# Substitutions in an antibody Fv directed at a phage tail assembly protein

The antibody Fv described here covers a largely helical surface of its target, a phage tail assembly protein. The patch comprises two helical stretches and a short loop that follows the first of them.

Target sequence: MTQTIILNVGEDELEFKPTPAEYDEAQNTTMQGDISSAAHNFLMSCVSEGSKEALRKITKQNAGAATQIYGALLKEYTPKLSISVKK

Starting Fv: VH: EVQLVQSGAEVKKPGESLKISCKGSGYTSTDQLIGWVRQMPGKGLEWMGMILLEFNIIRYSPSFQGQVTISADKSITTAYLQWSSLKASDTAMYYCARAGIGDRRGTLYPWGQGTLVTVSS VL: DIVMTQTPLSSPVTLGQPASISCRSSQSLVDSKGRTDLSWLQQRPGQPPRLLIYKVSERFSGVPDRFSGSGAGTDFTLKISRVEAEDVGVYYCMQFRGTTYTFGGGTKVEIK

Here is the predicted structure of the unmutated complex.
């Protein structure tokens, strides 16, 4: 199921639509020790068309921005499920 | 200067639970990829799994999936390895180590001093 | 699953003489970007492992230049040009692929 996430990054409002497959790939790439690549690839693959150019500009101007946006996006994407053990 | 300090040696009986710790210092949690390695007495090294503290992302070795729980408290830069019910075969030295990323990908440095776990009846 | 096979299991050596340790992987360790994450660890008696070499041949900071790594693909070698008393211990090759580390079985270096 695709979830729409909107982040405010400075003056920009960026929209992302990550899929479960994109999320899983990003996590695997991160755990493979390629965090910078994982962040960039994930953001570019799931950013909405209208936000793509703004995202490119932000990440070109700040080498750490992609990782920060990636971290924020991962926190928002995580399902908020109520999980308990049934007695 | 990054250091990993592990909790002290443990002597336990079969069936008891145990949680050992690996606390890091000299770094931030954003780049902490911490792995666990088992060394049974007189044997070699075995990869158990690792955790990225910042995002709580965990990957287990297939051999250890379901046998242990890896967790973390990033607020105190600490990773944990936990058993719900120890077996005599869990007797071993357990090391944590920082897994390298980027240019250091594929490295394990530094290593904790080890935690000796002895499980006997 | 990648299997790492070390030879010899034990390498008794005279002080000042060279030692050579072989590590063979069950499949190529070259990834899709041409990288090879093959490392060597030293474990002295009673101590945790210590990183010696990474990326096949890169000496880690503080490692003496008598240690050298070489190899490609599936065949890798650690050489100690002149063994010193402090080099006694067990040496492991180690690879990282996917999200998993795999260790060789270890080679014990001892003074004869």

Numbering is sequential along each chain and follows no antibody scheme. Binder residues are marked VH or VL, and all others belong to the target. In the starting model, VH Leu33, VH Met50, VH Leu52, VH Ile57, VH Arg59 and VL Thr99 gather around target Met31. VH Phe55 lies against Gly71 and Leu74, CDR-H3 meets the loop at Gly33, and VL Arg35 forms a salt bridge with Asp34.

All structures and effects on binding are computed, and none is measured. Each variant is built on, and compared with, the best design so far, termed the template.

## 1. VH Leu33Tyr

Predicted binding is greatly reduced by VH Leu33Tyr. In the template, this CDR-H1 leucine rests against target Met31. The variant cannot be placed reliably on the target, so its contacts are unknown, but a tyrosine ring is plausibly too large for the crowded space around the methionine.

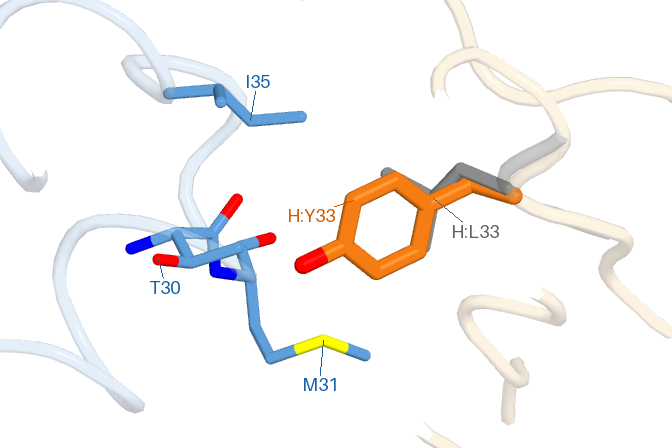
VH Leu33Tyr, overlaid on the template's pose, near target Thr30, Met31 and Ile35, with the old side chain gray, the new one orange and target residues blue. Only one of the repeated predictions is pictured each time, with dashes for its possible hydrogen bonds; the discussion ignores those that don't recur across predictions.

## 2. VH Ile101Gln/VL Thr99Met

The VH Ile101Gln/VL Thr99Met variant underperforms in silico. The original CDR-H3 isoleucine contacts target Gly33, and the CDR-L3 threonine contacts Met31. No dependable model of the new complex emerges. Added polarity against the loop or added length beside Met31 could be responsible.

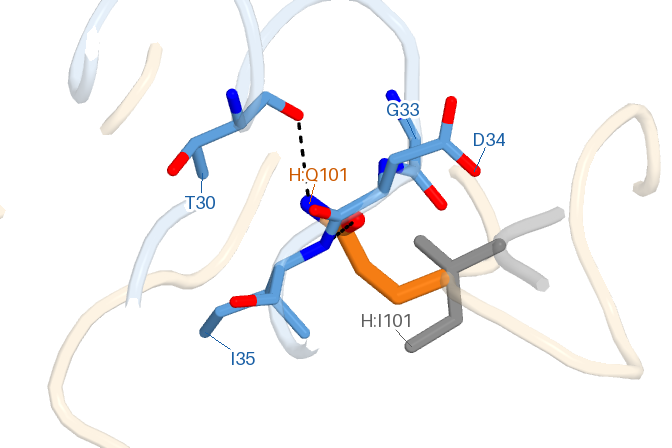
VH Ile101Gln with target Thr30, Gly33, Asp34 and Ile35.

## 3. VH Ile57Met/VL Gly98Tyr

With VH Ile57Met/VL Gly98Tyr, the Fv is predicted to bind more tightly. The longer, unbranched methionine in CDR-H2 keeps the isoleucine's contacts with target Gln27 and Met31 and also reaches Thr30. In CDR-L3, where glycine only grazes Met31 and Gln32, tyrosine hydrogen-bonds to Gln32 through its backbone.

Elsewhere, VH Leu52 meets Ile35, and hydrogen bonds form from VH Arg59 to Gln27 and from VH Arg105 to the Gln32 backbone. VL Phe96 and VL Thr99 lose their respective contacts with Gln32 and Met31. This comparison cannot apportion the gain, and both substitutions enter the template.

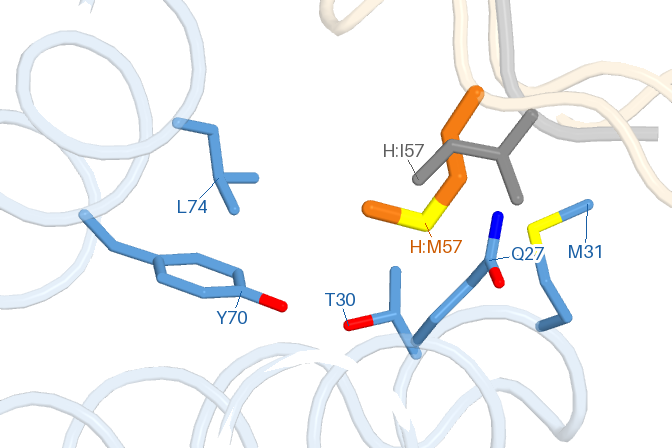
VH Ile57Met with target Gln27, Thr30, Met31, Tyr70 and Leu74.

## 4. VH Leu53Ile

VH Leu53Ile leaves predicted binding essentially unchanged. Neither isomer makes a lasting contact with the target from this CDR-H2 position, which probably explains the tolerance. The template keeps leucine.

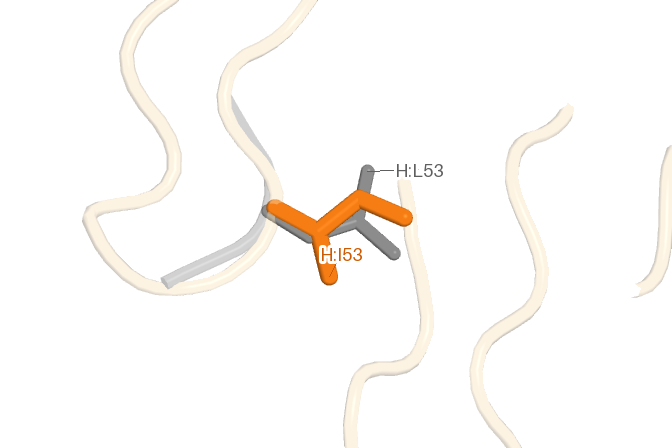
VH Leu53Ile, with no target residue near enough to be drawn.

## 5. VH Phe55Asn/VL Thr99Ser

VH Phe55Asn/VL Thr99Ser is a much poorer predicted binder. In the template, the CDR-H2 phenylalanine covers target Tyr70, Gly71 and Leu74, while VL Thr99 now lies against Asn28. The variant's position on the target is uncertain. A helical glycine leaves a flat spot well suited to a ring, so losing the phenylalanine is a likely cause, although the serine may contribute.

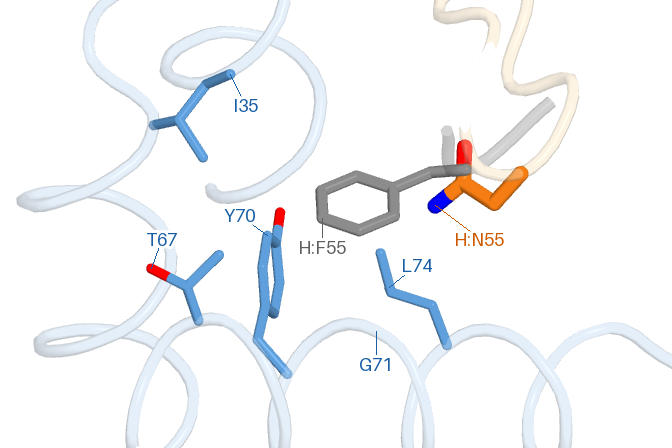
VH Phe55Asn, overlaid on the template's pose, with target Ile35, Thr67, Tyr70, Gly71 and Leu74.

## 6. VH Asp31Tyr

Predicted binding is improved by VH Asp31Tyr. The CDR-H1 aspartate has no persistent partner, whereas tyrosine packs against target Ile35 and Thr67. VH Met57 additionally reaches Leu74. The ring appears to cover nonpolar surface that a short, charged side chain cannot use. This variant becomes the template.

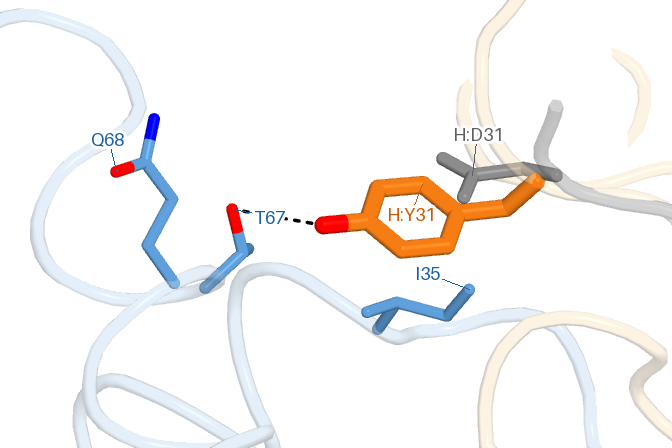
VH Asp31Tyr with target Ile35, Thr67 and Gln68.

## 7. VH Leu33Gln/VH Met57His

VH Leu33Gln/VH Met57His ranks worse than the template. Both new residues still contact target Met31, and histidine retains Gln27, but it misses Thr30 and Leu74. VH Leu52 parts from Ile35 and VH Phe55 from Tyr70 and Gly71, although VH Tyr31 gains Tyr70 and hydrogen bonds to the Thr67 and Gly71 backbone. More polar surroundings may suit Met31 poorly, but neither substitution is tested alone.

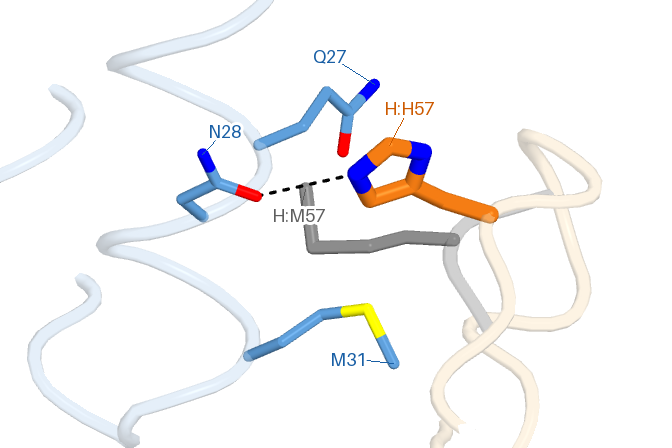
VH Met57His, with the template overlaid on the variant's pose, beside target Gln27, Asn28 and Met31.

## 8. VH Met50Trp/VH Ile101Ser

The Fv carrying VH Met50Trp/VH Ile101Ser is predicted to bind far more weakly. In the template, VH Met50 of CDR-H2 touches target Met31, and VH Ile101 lies over Gly33 and Ile35. The variant yields no trustworthy arrangement to inspect. Tryptophan may crowd Met31, serine may leave the loop uncovered, or both may apply.

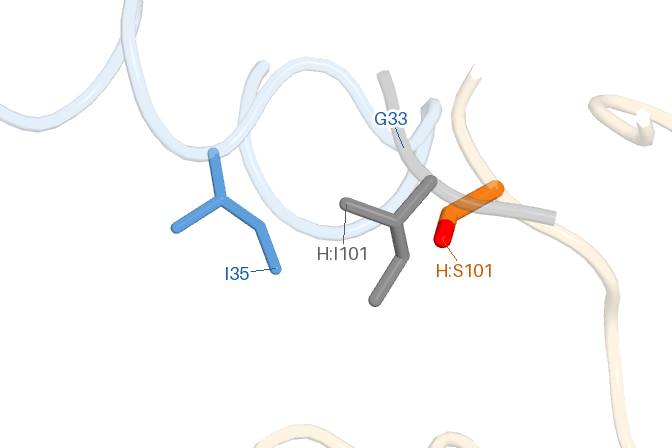
VH Ile101Ser with target Gly33 and Ile35.

## 9. VH Tyr31Asp/VL Arg35Lys

VH Tyr31Asp/VL Arg35Lys reduces predicted binding. Aspartate gives up the packing against target Ile35 and Thr67, undoing the favorable change of variant 6. In CDR-L1, lysine keeps the positive charge but not the salt bridge to Asp34, perhaps because it is shorter than arginine. VL Lys33 also loses a salt bridge to Asp34, and VH Arg105 disengages from Gln32 and Gly33. The lysine substitution's own cost is unresolved.

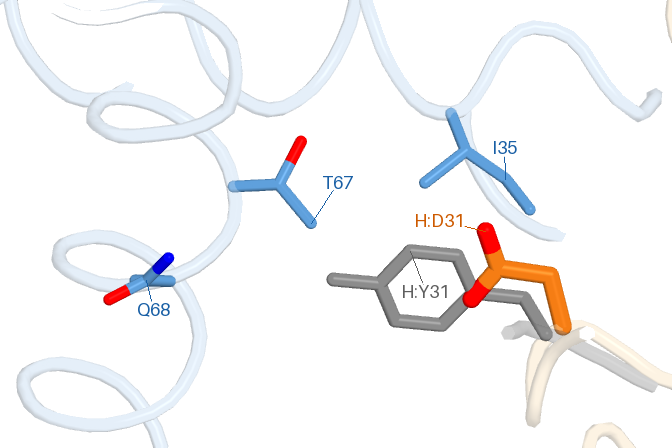
VH Tyr31Asp with target Ile35, Thr67 and Gln68.

## 10. VH Gly100His

VH Gly100His gives a poorer predicted binder. This CDR-H3 glycine only brushes target Gly33, and histidine finds no stable partner. VH Tyr31 loses Thr67, VH Leu52 loses Ile35, and VH Arg59 loses its hydrogen bond to Gln27, while VH Phe55 and VL Thr99 gain some packing. The effect seems indirect, as though a side chain here shifts the seating of the Fv.

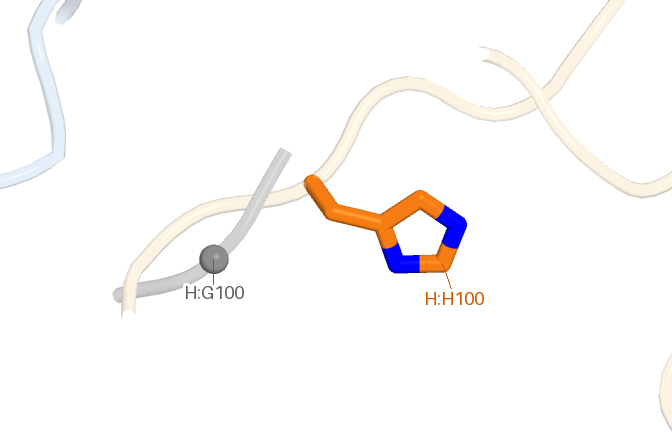
VH Gly100His, with no target residue within drawing range.

## 11. VH Tyr31Phe

VH Tyr31Phe ranks about level with the template. Phenylalanine stays against target Ile35 but no longer contacts Thr67. This suggests that the ring supplies most of the benefit and that the hydroxyl is dispensable in this template. Tyrosine is retained.

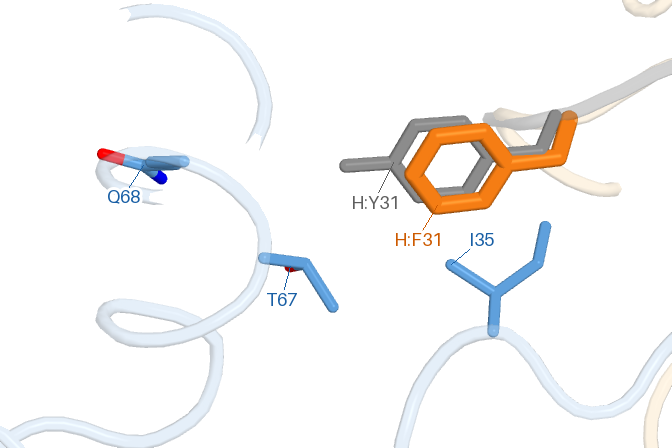
VH Tyr31Phe with target Ile35, Thr67 and Gln68.

## 12. VH Tyr31Pro/VH Gly100Leu

In silico, VH Tyr31Pro/VH Gly100Leu underperforms the template. Proline keeps target Ile35 but not Thr67, and leucine makes no sustained contact. VL Lys33 releases Asp34 and Ser37, and VH Arg105 loses its bond to the Gln32 backbone, although VL Phe96 regains Gln32. The result fits a preference for a ring at VH 31, for glycine at VH 100, or for both.

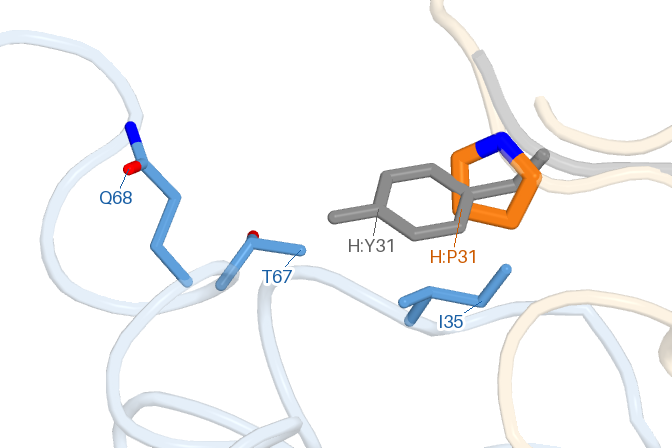
VH Tyr31Pro with target Ile35, Thr67 and Gln68.

## 13. VH Tyr31Gln/VH Met50Ile

Weaker binding is predicted for VH Tyr31Gln/VH Met50Ile. Glutamine contacts target Ile35 without Thr67, and isoleucine preserves the contact with Met31. VH Arg105 replaces VL Lys33 as a salt-bridge partner of Asp34. These modest changes do not clearly explain the result, though an amide may cover Ile35 less well than a ring, and a branched side chain may fit Met31 less closely.

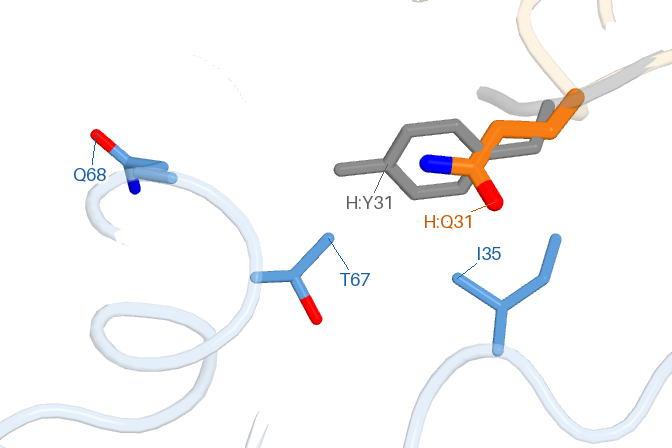
VH Tyr31Gln with target Ile35, Thr67 and Gln68.

## 14. VH Tyr31Asn

On its own, VH Tyr31Asn ranks worse. Asparagine loses target Thr67 and scarcely reaches Ile35, and Asp34 again exchanges VL Lys33 for VH Arg105. Because phenylalanine also loses Thr67 without penalty, poor coverage of Ile35 is the likelier cause. Asparagine is neutral, so aspartate's shortcoming here is probably not just its charge.

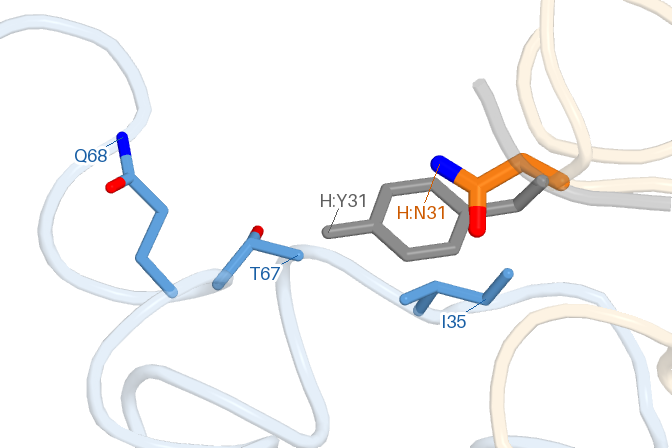
VH Tyr31Asn with target Ile35, Thr67 and Gln68.

## 15. VL Arg35Gly

Predicted binding is reduced with VL Arg35Gly. Removing the side chain abolishes its salt bridge to target Asp34, and VH Ile101 slips off Ile35. New contacts of VH Phe55 with Thr30 and VL Thr99 with Met31 apparently do not compensate. This single substitution supports a role for the charge pair, although glycine could also loosen CDR-L1.

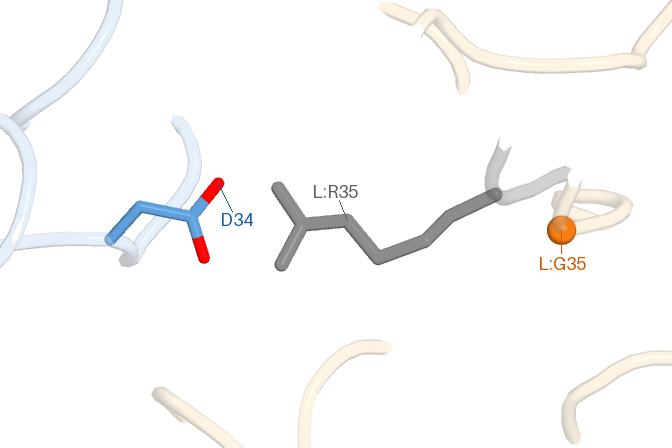
VL Arg35Gly with target Asp34.

## 16. VH Arg59Tyr

VH Arg59Tyr ranks far worse than the template. The CDR-H2 arginine forms a salt bridge with target Asp24, hydrogen-bonds to Gln27 and Asn28, and lies against Met31. Tyrosine keeps only the Met31 contact, while VH Arg105 gains a salt bridge to Asp34. The large penalty most likely reflects the lost polar network, which a neutral, rigid ring cannot reproduce.

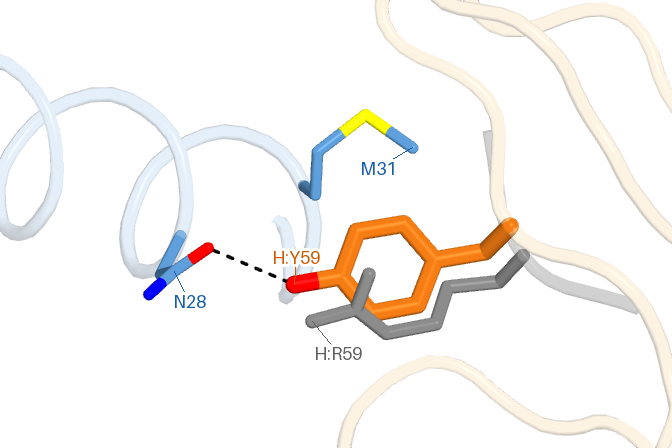
VH Arg59Tyr, with the template overlaid on the variant's pose, beside target Asn28 and Met31.

## 17. VL Arg97Pro

The VL Arg97Pro variant is predicted to bind more weakly. The backbone hydrogen bond from this CDR-L3 position to target Gln32 survives, so the local contact offers no explanation. Farther away, VH Tyr31 loses Thr67, VH Arg59 loses its bond to Gln27, and VH Arg105 trades Gly33 for a salt bridge with Asp34. Proline may constrain the loop in a way that shifts the wider interface.

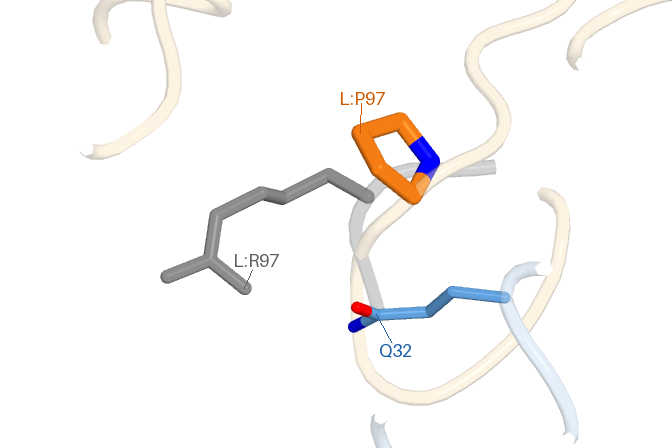
VL Arg97Pro with target Gln32.

## 18. VL Tyr98Gly

VL Tyr98Gly outperforms the template in silico. The tyrosine by now makes only glancing contact with target Gln32, and the restored glycine lightly touches Met31 and Gln32. VH Tyr31 gains packing against Tyr70 and hydrogen bonds to the backbone of Thr67 and Gly71. Meanwhile, VH Leu52 leaves Ile35, VH Phe55 leaves Tyr70, and VH Arg105 loses its bond to Gln32.

Removing a bulky, little-used ring may let the Fv settle more favorably. The result also suggests that VH Ile57Met supplies the gain in variant 3, although the backgrounds differ. Glycine is carried forward.

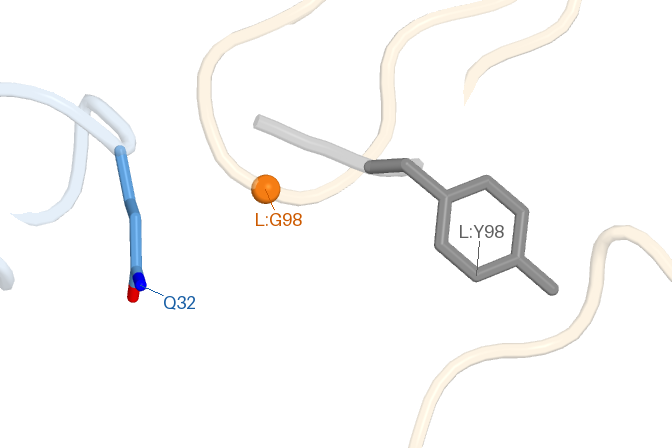
VL Tyr98Gly, with the template overlaid on the variant's pose, beside target Gln32.

## The best-ranked design

Variant 18 is the best design overall. It differs from the starting Fv only by VH Asp31Tyr/VH Ile57Met and is a far better predicted binder, with an interface modelled at moderate confidence.

Final Fv: VH: EVQLVQSGAEVKKPGESLKISCKGSGYTSTYQLIGWVRQMPGKGLEWMGMILLEFNMIRYSPSFQGQVTISADKSITTAYLQWSSLKASDTAMYYCARAGIGDRRGTLYPWGQGTLVTVSS VL: DIVMTQTPLSSPVTLGQPASISCRSSQSLVDSKGRTDLSWLQQRPGQPPRLLIYKVSERFSGVPDRFSGSGAGTDFTLKISRVEAEDVGVYYCMQFRGTTYTFGGGTKVEIK

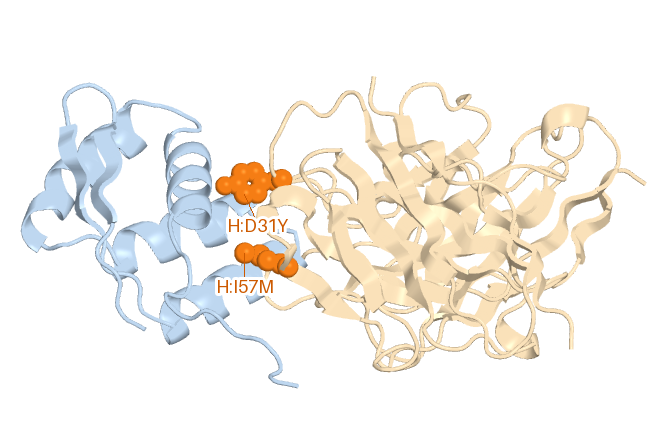
The whole final complex, with the target pale blue, the binder pale orange and side chains that differ from the start as orange spheres.

## What the predictions favor on this target

At the center of the site, the predictions favor a close, nonpolar enclosure of target Met31 by VH Leu33, VH Met50 and VH Met57, the last extending to Tyr23, Gln27, Thr30 and Leu74. Beside it, they favor aromatic rings: tyrosine or phenylalanine at VH 31 over Ile35, and VH Phe55 against Gly71, Leu74 and Lys75.

Around this core, the favored side chains are charged. Arginine at VH 59 hydrogen-bonds to Gln27 and Asn28, and arginine at VL 35 pairs with Asp34. The final model also pairs VH Arg105 with Asp34 and VH Glu54 with Lys75, though neither is tested by substitution. The target loop is met by nonpolar VH Ile101 and by a main-chain hydrogen bond between VH Gly102 and target Gly33.

The predictions disfavor tyrosine at VH 33 or VH 59, short polar residues at VH 31, replacement of VH Gly100, removal of the VL Arg35 side chain, proline at VL 97 and, in the final background, tyrosine at VL 98. Bulk or branching at VH 50 and polar residues at VH 33, VH 55, VH 57 or VH 101 also appear unfavorable, but that evidence comes only from paired substitutions.